A minibinder for a Chloroflexota thiamine diphosphokinase

The target is a thiamine diphosphokinase from Chloroflexota, and the sequence used here may be one domain of the protein. The site combines a strand at its C-terminal end with a helical patch near its N-terminus and the neighbouring loops.

Target sequence: MAKRAVLFANGVMPQAALILPCLRPDDFFIAVDGGLRHLRNLYKTPDLLIGDLDSATTAEVEGASMQGIEVRRYKSDKDETDLELALLAAIEKGFDEILIIAALGDRLDHTLGNLNLLTHPLLAGAKVTIEDGVEEIFIIRDSAEINGNPGDVVSLIAMQGEVIGVETRDLQYPLRHETLYQEKGRGISNVMLGDRAGVSIKSGLLLCIHTRSLGVHTRTLG

Starting design, a 64-residue minibinder: MIELKAYDDGMSEEEIEEALDYAEEHIDEIMAEEGSYEFAISSGDMVAFFNPDENVIFIRKIRR

Computed backbone of the complex, before any changes:
């Protein structure tokens, strides 16, 4: 049984080279509405297709079911976003690790909404990460370890008010039991000193954005 | 002309060269694979992806 659900949202799809290393052989793939296209471009088949599916015909839905794809179709006039519904479905199915791909970069209002979904109370017991291959984004509710490389950028942003008792380990600009404020920029653009950093808080919701430094080595054959 | 582009992914220069050497040696198999091509080097598992539009093979270290 897969331990992780991977949701392909309807935003900007990262280049395959950036995303493929993030995937595991036993991931449970959830296509969120138009995110189905992203899976097709990776030559992968979803386990669950969820959303309003406005462009889908009855035959297309039946075809997906015949391929073994679970389909959950919702009317477009619902209160919840398709991504919100997909997250709740993953929790319902018992996944405690969730990766969200293609949730950034389309429209700012969609991006902000998706970041806010990370604070959903039902996600508090799960490890939920928005990932595009360059950045990983998650909420710290107690503590987290960040695995990366020297020079990686780590930004810490207070969500839903103040975050109290922020303490960092192995970041270039340490925070020592201090409060971060939602309206202030302290915590932005910190830097990893090694391949591991730590962050803990006493209370609040702290958004962590870890941006990887990706060096590329080119060999030309001809 | 084809390019191999290996991301360093925390690898040493020696490990990167090992991955590039493997990809060069198996280039026909990588280019023929629909989707991604997985292989192993001494330090771990790798994935290669051929982009025919750019005529580039991207190589990444697989992370958990």
């Amino acid at each position: 049984m897969a331990k992780r659900a991977v949701l392909f949202a309807n935003g900007v799809m990262p280049q395959a080279a950036l995303i493929l290393p993030c995937l595991r052989p036993d991931d449970f793939f959830i296509a969120v509405d138009g995110g189905l296209r992203h899976l097709r471009n990776l030559y992968k088949t979803p386990d669950l297709l969820i959303g309003d599916l406005d462009s889908a015909t009855t035959a297309e839905v039946e075809g997906a079911s015949m391929q073994g794809i679970e389909v959950r179709r919702y009317k477009s006039d619902k209160d919840e976003t398709d991504l919100e519904l997909a997250l709740l479905a993953a929790i319902e199915k018992g996944f405690d690790e969730i990766l969200i791909i293609a949730a950034l970069g389309d429209r700012l209002d969609h991006t902000l909404g998706n970041l806010n979904l990370l604070t959903h109370p039902l996600l508090a017991g799960a490890k939920v990460t928005i990932e595009d291959g360059v950045e990983e984004i998650f909420i710290i509710r107690d503590s987290a370890e960040i695995n990366g490389n020297p020079g990686d950028v780590v930004s810490l942003i207070a969500m839903q008010g103040e975050v109290i008792g922020v303490e960092t380990r192995d970041l270039q600009y340490p925070l020592r039991h201090e409060t971060l404020y939602q309206e202030k920029g302290r915590g932005i653009s910190n830097v990893m000193l090694g391949d591991r950093a730590g962050v803990s808080i006493k209370s609040g919701l702290l958004l962590c954005i870890h941006t990887r430094s990706l060096g590329v080595h080119t060999r030309t054959l001809g | 002309m084809i390019e191999l582009k290996a991301y360093d992914d925390g690898m040493s220069e020696e490990e990167i060269e090992e991955a590039l050497d493997y990809a060069e040696e198996h280039i026909d198999e990588i280019m023929a694979e629909e989707g991604s091509y997985e292989f192993a080097i001494s330090s771990g598992d790798m994935v290669a992806f051929f982009n025919p539009d750019e005529n580039v093979i991207f190589i990444r270290k697989i992370r958990r």

All structures here are predictions, and every binding outcome is inferred from them, with nothing measured.

At the start, the binder's first strand pairs with the target strand: binder Ile2, Leu4, Ala6 and the nearby Asp8 form backbone hydrogen bonds with target Leu221, Arg219, His217 and Gly215, respectively. Glu17, Asp21 and Glu24 on the binder's helix form salt bridges with target Arg219, while binder Phe49, Phe58 and Arg60 cover the helical patch. Each step mutates the best design so far, and mutations always refer to the binder.

Step 1 tries Y7F in the first strand, and predicted affinity is about the same. Phenylalanine rests against target Leu18, Leu214 and Val216 just as tyrosine does, which suggests that the hydroxyl adds little. The binder keeps Tyr7.

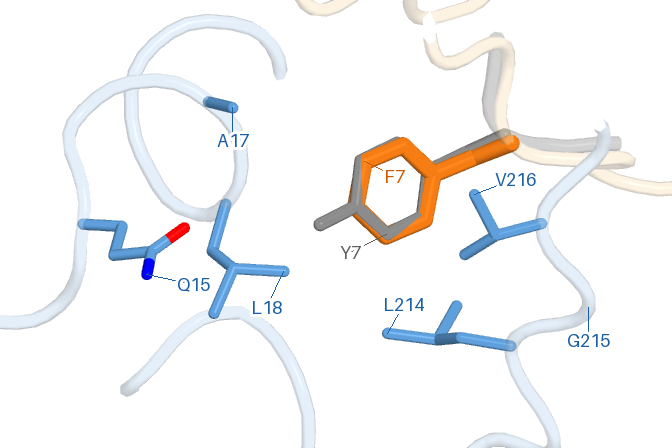
Y7F near target Leu18, Leu214 and Val216, with the old side chain in gray, the new one in orange and target residues in blue. Each close-up shows one of several predicted models, with close polar atoms joined by dashes; the text follows the consensus of the predictions, so the two can differ.

Step 2, L4Q/K61Q, gives lower predicted affinity and is dropped. Binder Leu4 pairs with the backbone of target Arg219 and lies against Arg219 and Leu221, whereas Gln4 only grazes target His217. Nearby packing against target Thr218 also goes. Binder Lys61, in the fourth strand, has only a faint contact with target Pro21 to lose, so the polar replacement at position 4 is the likelier cause.

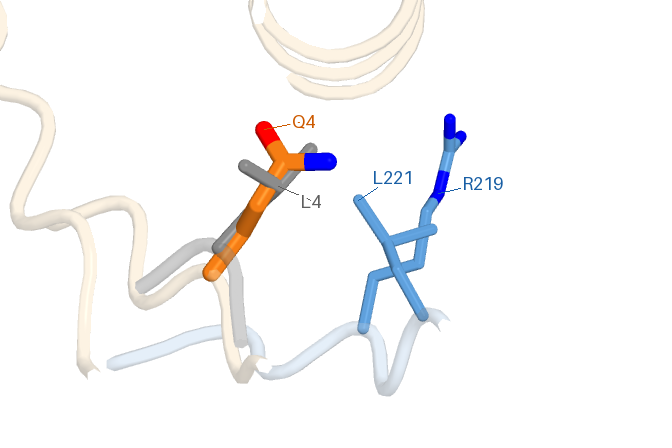
L4Q beside target Arg219 and Leu221.

With Y7M in step 3, predicted affinity is lower. Methionine touches target Ala17 and Leu18 but leaves Leu214 and Val216. A flexible chain seems less able than a ring to span the helical patch and the C-terminal segment, and the starting design stands.

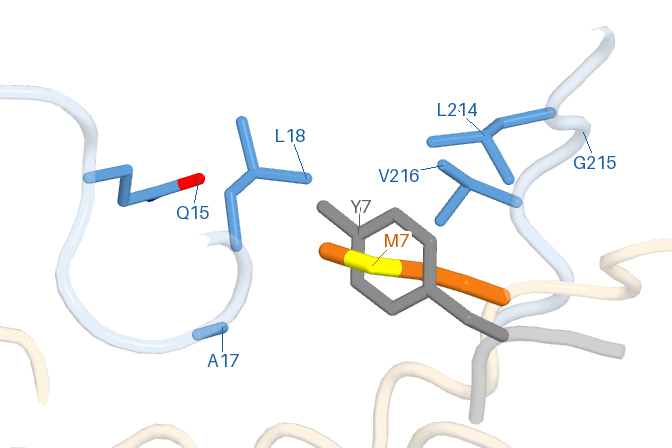
Y7M among target Ala17, Leu18, Leu214 and Val216.

Step 4 makes R64Y at the binder's C-terminus, leaving predicted affinity essentially unchanged. Either side chain merely brushes target Arg24, as befits a peripheral position. The mutation is not kept.

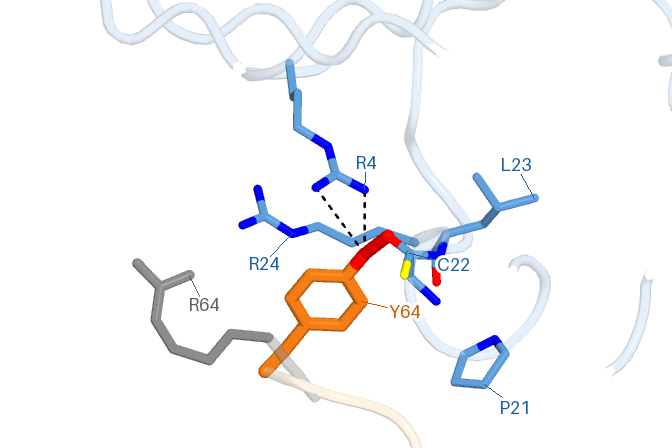
R64Y near target Pro21, Cys22, Leu23 and Arg24.

In step 5, K5E/A6S yields similar predicted affinity and is set aside. Binder Glu5 lies against target Val216 and Thr218 as lysine does, and binder Ser6 retains the backbone bond to target His217. These first-strand contacts appear to tolerate changes of charge and polarity.

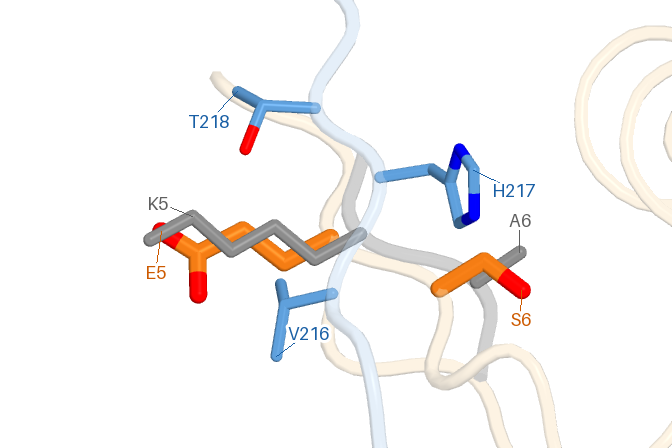
K5E/A6S alongside target Val216, His217 and Thr218.

Step 6 introduces I16V/E34P, and predicted affinity is much higher. In the binder's helix, the smaller Val16 still meets target His217. In a binder loop, Pro34 only skims target Tyr43, which Glu34 packed against. Elsewhere, binder Asp8 gains a hydrogen bond to target Gly215 and contact with His217, and binder Asp9 bonds to target Asn149. The benefit may be indirect, through better seating of the loop after the first strand, but neither mutation can be credited alone. Both are carried forward.

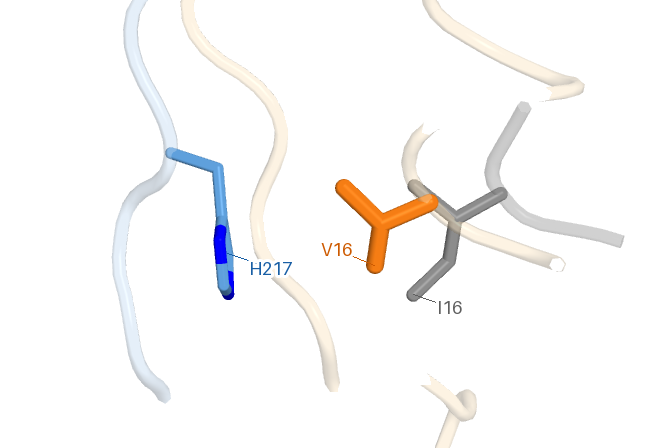
I16V next to target His217.

Step 7 tests L4R/E17Q, for which predicted affinity is much lower. Binder Gln17 loses the salt bridge to target Arg219, and the strand slips out of register: binder Arg4 now pairs with target Leu221, and binder Asp8 with target His217. Adding a positive charge near target Arg219 while removing a negative one plausibly disfavors the original pose. Neither mutation is kept.

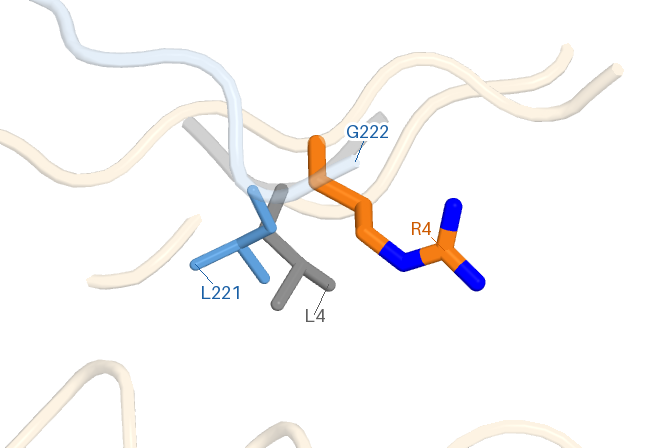
L4R near target Leu221 and Gly222, with the old binder laid onto the new pose.

After M1S/F49I in step 8, predicted affinity is about level. Binder position 1 makes only glancing contact with the target's tail either way. In the binder's third strand, Ile49 keeps target Ala16 and Leu20 and trades Tyr43 for Ala17, apparently an even exchange of nonpolar contacts. The step 6 design remains the best so far.

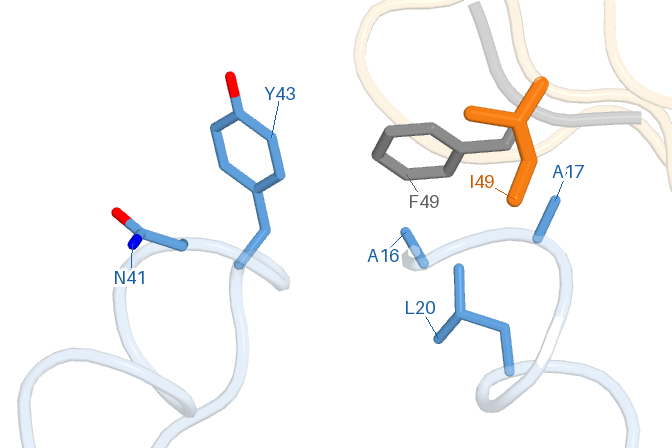
F49I facing target Ala16, Ala17, Leu20 and Tyr43.

Y7L, in step 9, makes predicted affinity much lower and is discarded. Leucine reaches target Ala17 and Val216 but loses Leu18 and Leu214. Taken with the phenylalanine and methionine results, this suggests that hydrophobicity is not enough and that the position needs the breadth of an aromatic ring.

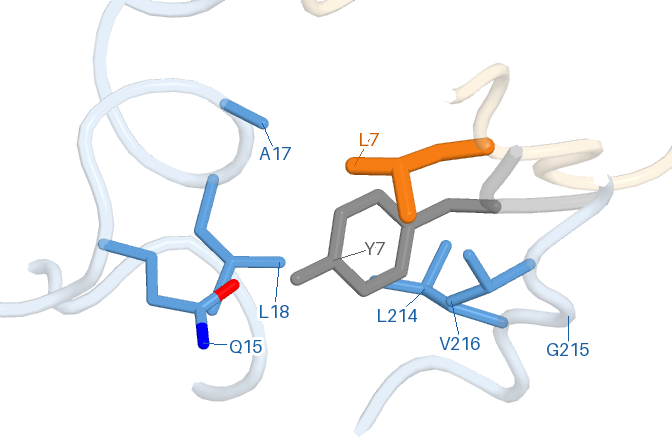
Y7L among target Ala17, Leu18, Leu214 and Val216.

Step 10 combines E17V/F58M, and predicted affinity comes out lower. Binder Val17 cannot form the salt bridge with target Arg219, and Met58, in the binder's fourth strand, keeps target Ala17 but loses Gln15. Either loss could be responsible, and the pair is dropped.

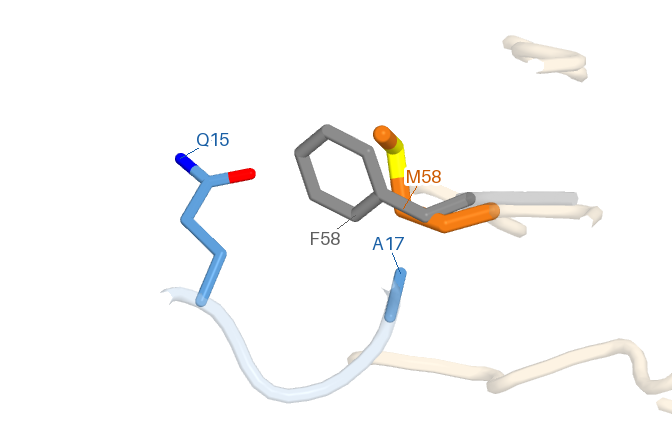
F58M beside target Gln15 and Ala17.

For L4E/K5Y in step 11, predicted affinity is much lower. The binder can no longer be placed reliably on the target, so its new contacts are unknown. The original residues lie along target Val216, Thr218, Arg219 and Leu221. Every replacement of binder Leu4 has accompanied a decline, which points to that residue, although none was tried alone. The step 6 design stays.

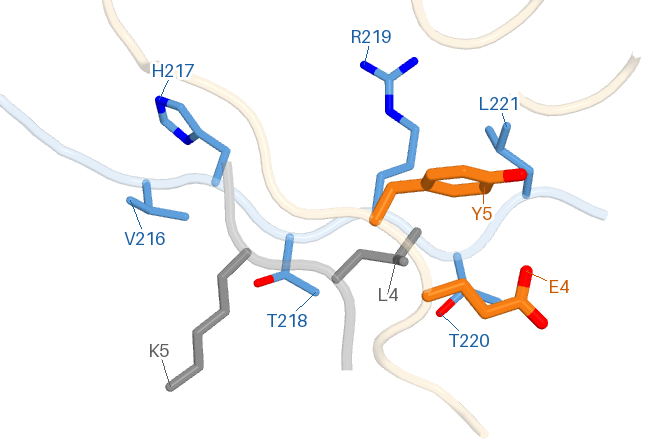
L4E/K5Y with the target strand from Val216 to Leu221.

Step 12 brings I2L/F49R, and predicted affinity is higher. Binder Leu2 keeps isoleucine's backbone bond and packing with target Leu221. Binder Arg49 still touches target Ala16, but exchanges contact with Leu20 and Tyr43 for a hydrogen bond to the backbone of target Asn41, a good match for a long hydrogen-bond donor. Binder Ile27 and Glu54 also gain contacts, with target Leu221 and Gln15 respectively. The mutations' separate effects are unknown, and both enter the best design so far.

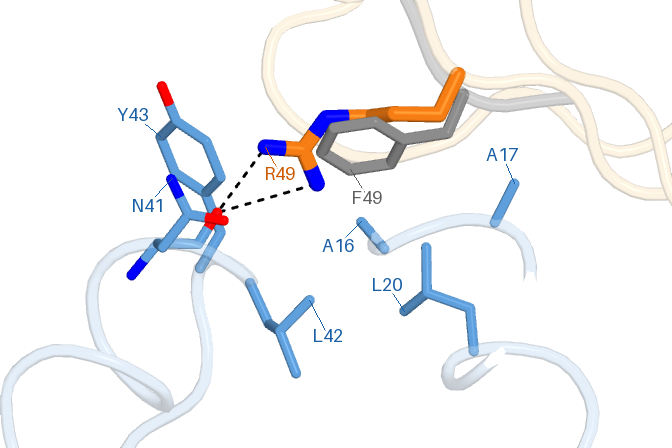
F49R near target Ala16, Leu20, Asn41 and Tyr43.

In step 13, D9Q/R49W results in much lower predicted affinity and is not adopted. Binder Gln9 still touches target Leu214 but now bonds to target Asn149 through its own backbone. Binder Trp49 covers target Ala16, Ala17 and Leu20 and gives up the bond to Asn41. The altered hydrogen bonding at either position, or tryptophan's bulk, may account for the fall.

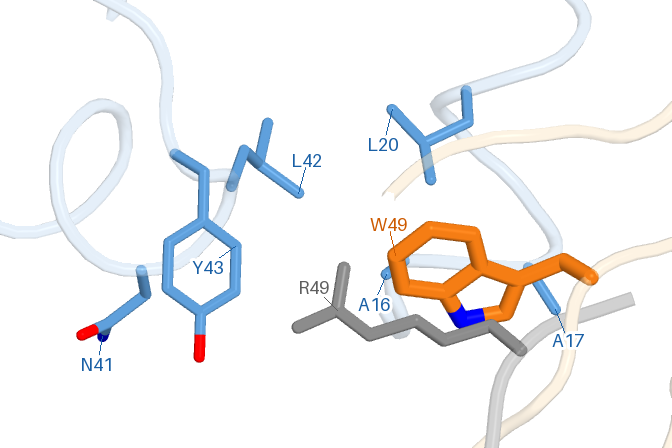
R49W facing target Ala16, Ala17, Leu20 and Asn41.

Step 14 makes L2W/K61V, and predicted affinity is far lower. Binder Trp2 retains the backbone bond and packing with target Leu221, and binder position 61 loses only a marginal contact with target Pro21, so the local contacts do not explain the result. Losses at binder Lys5, Tyr7 and Asp8 hint at a disturbance along the first strand. The step 12 design is retained.

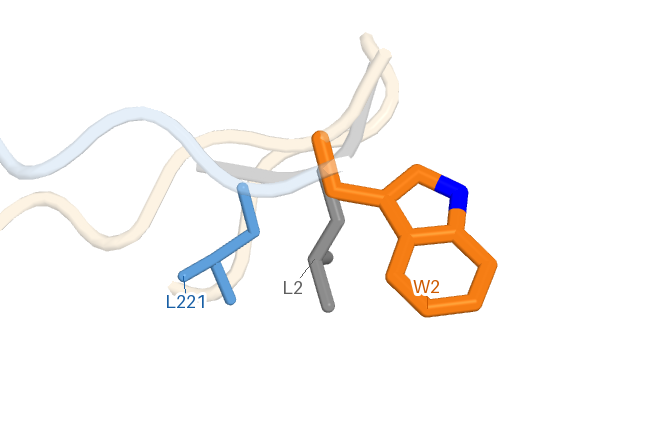
L2W next to target Leu221.

With R60L in step 15, predicted affinity is higher. Arg60, in the binder's fourth strand, hydrogen-bonds to the backbones of target Leu18 and Gly133 but sits near the positive charge of target Arg212. Leucine gives up those bonds, keeps contact with target Leu18 and Pro21, and adds Ala17. Nonpolar packing and reduced repulsion probably outweigh the lost bonds. The mutation is carried forward.

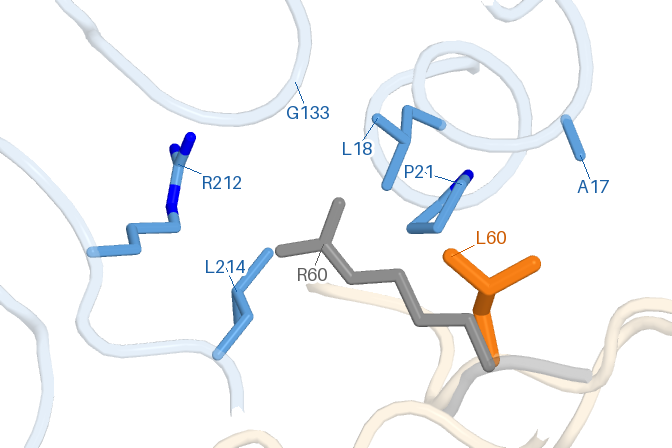
R60L among target Ala17, Leu18, Pro21, Gly133 and Arg212.

Step 16 tries P34G, and predicted affinity hardly moves. Binder Pro34 by now rests against target Tyr43, which glycine only grazes. Neither that contact nor proline's rigidity seems essential, so the gain in step 6 may owe more to losing binder Glu34 or gaining Val16. Proline is retained.

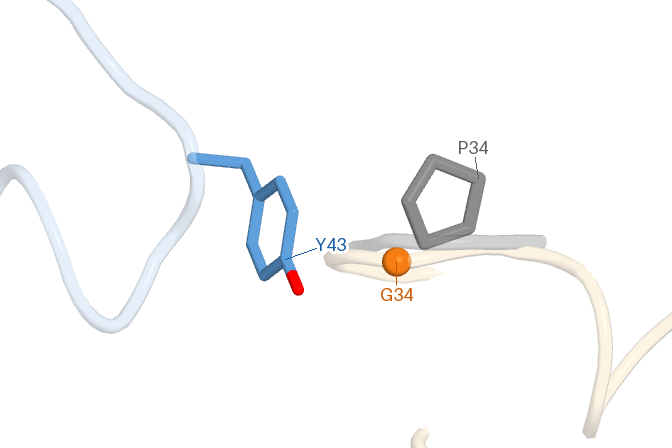
P34G beside target Tyr43.

The best design overall comes from step 15 and carries I2L/I16V/E34P/F49R/R60L. Its predicted affinity is much higher than that of the starting design, and its interface is modelled with confidence.

Final sequence: MLELKAYDDGMSEEEVEEALDYAEEHIDEIMAEPGSYEFAISSGDMVARFNPDENVIFILKIRR

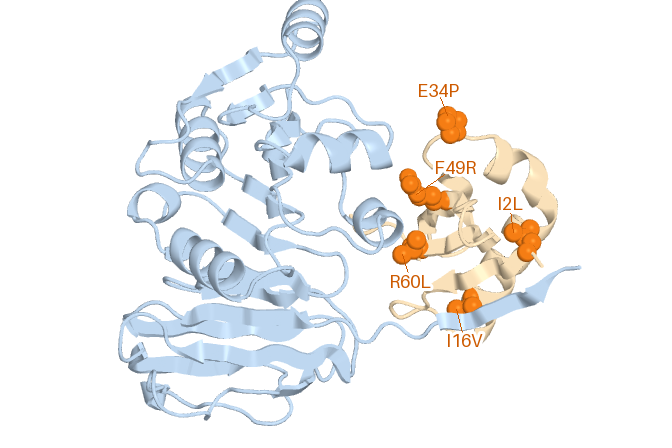
The final complex, with the target in pale blue, the binder in pale orange and side chains that differ from the start as orange spheres.

The predictions favor a binder strand that pairs in register with target Gly215 through Leu221. Along it, they favor leucine or isoleucine at binder position 2, leucine at 4 and an aromatic ring at 7, while positions 5 and 6 appear more permissive. The favored design also has binder Asp8 and Asp9 hydrogen-bonding beyond the strand, binder Val16 against target His217, and acidic residues at binder positions 17, 21 and 24 around target Arg219. Over the helical patch, it uses a nonpolar leucine at binder position 60, phenylalanine at 58 and an arginine at 49 that reaches target Asn41.

The clearest things to avoid, by these predictions, are methionine or leucine at binder position 7 and arginine at 60. On the less certain evidence of paired mutations, they also disfavor polar or charged residues at position 4, loss of the acid at 9 or 17, methionine at 58, and tryptophan at 2 or 49.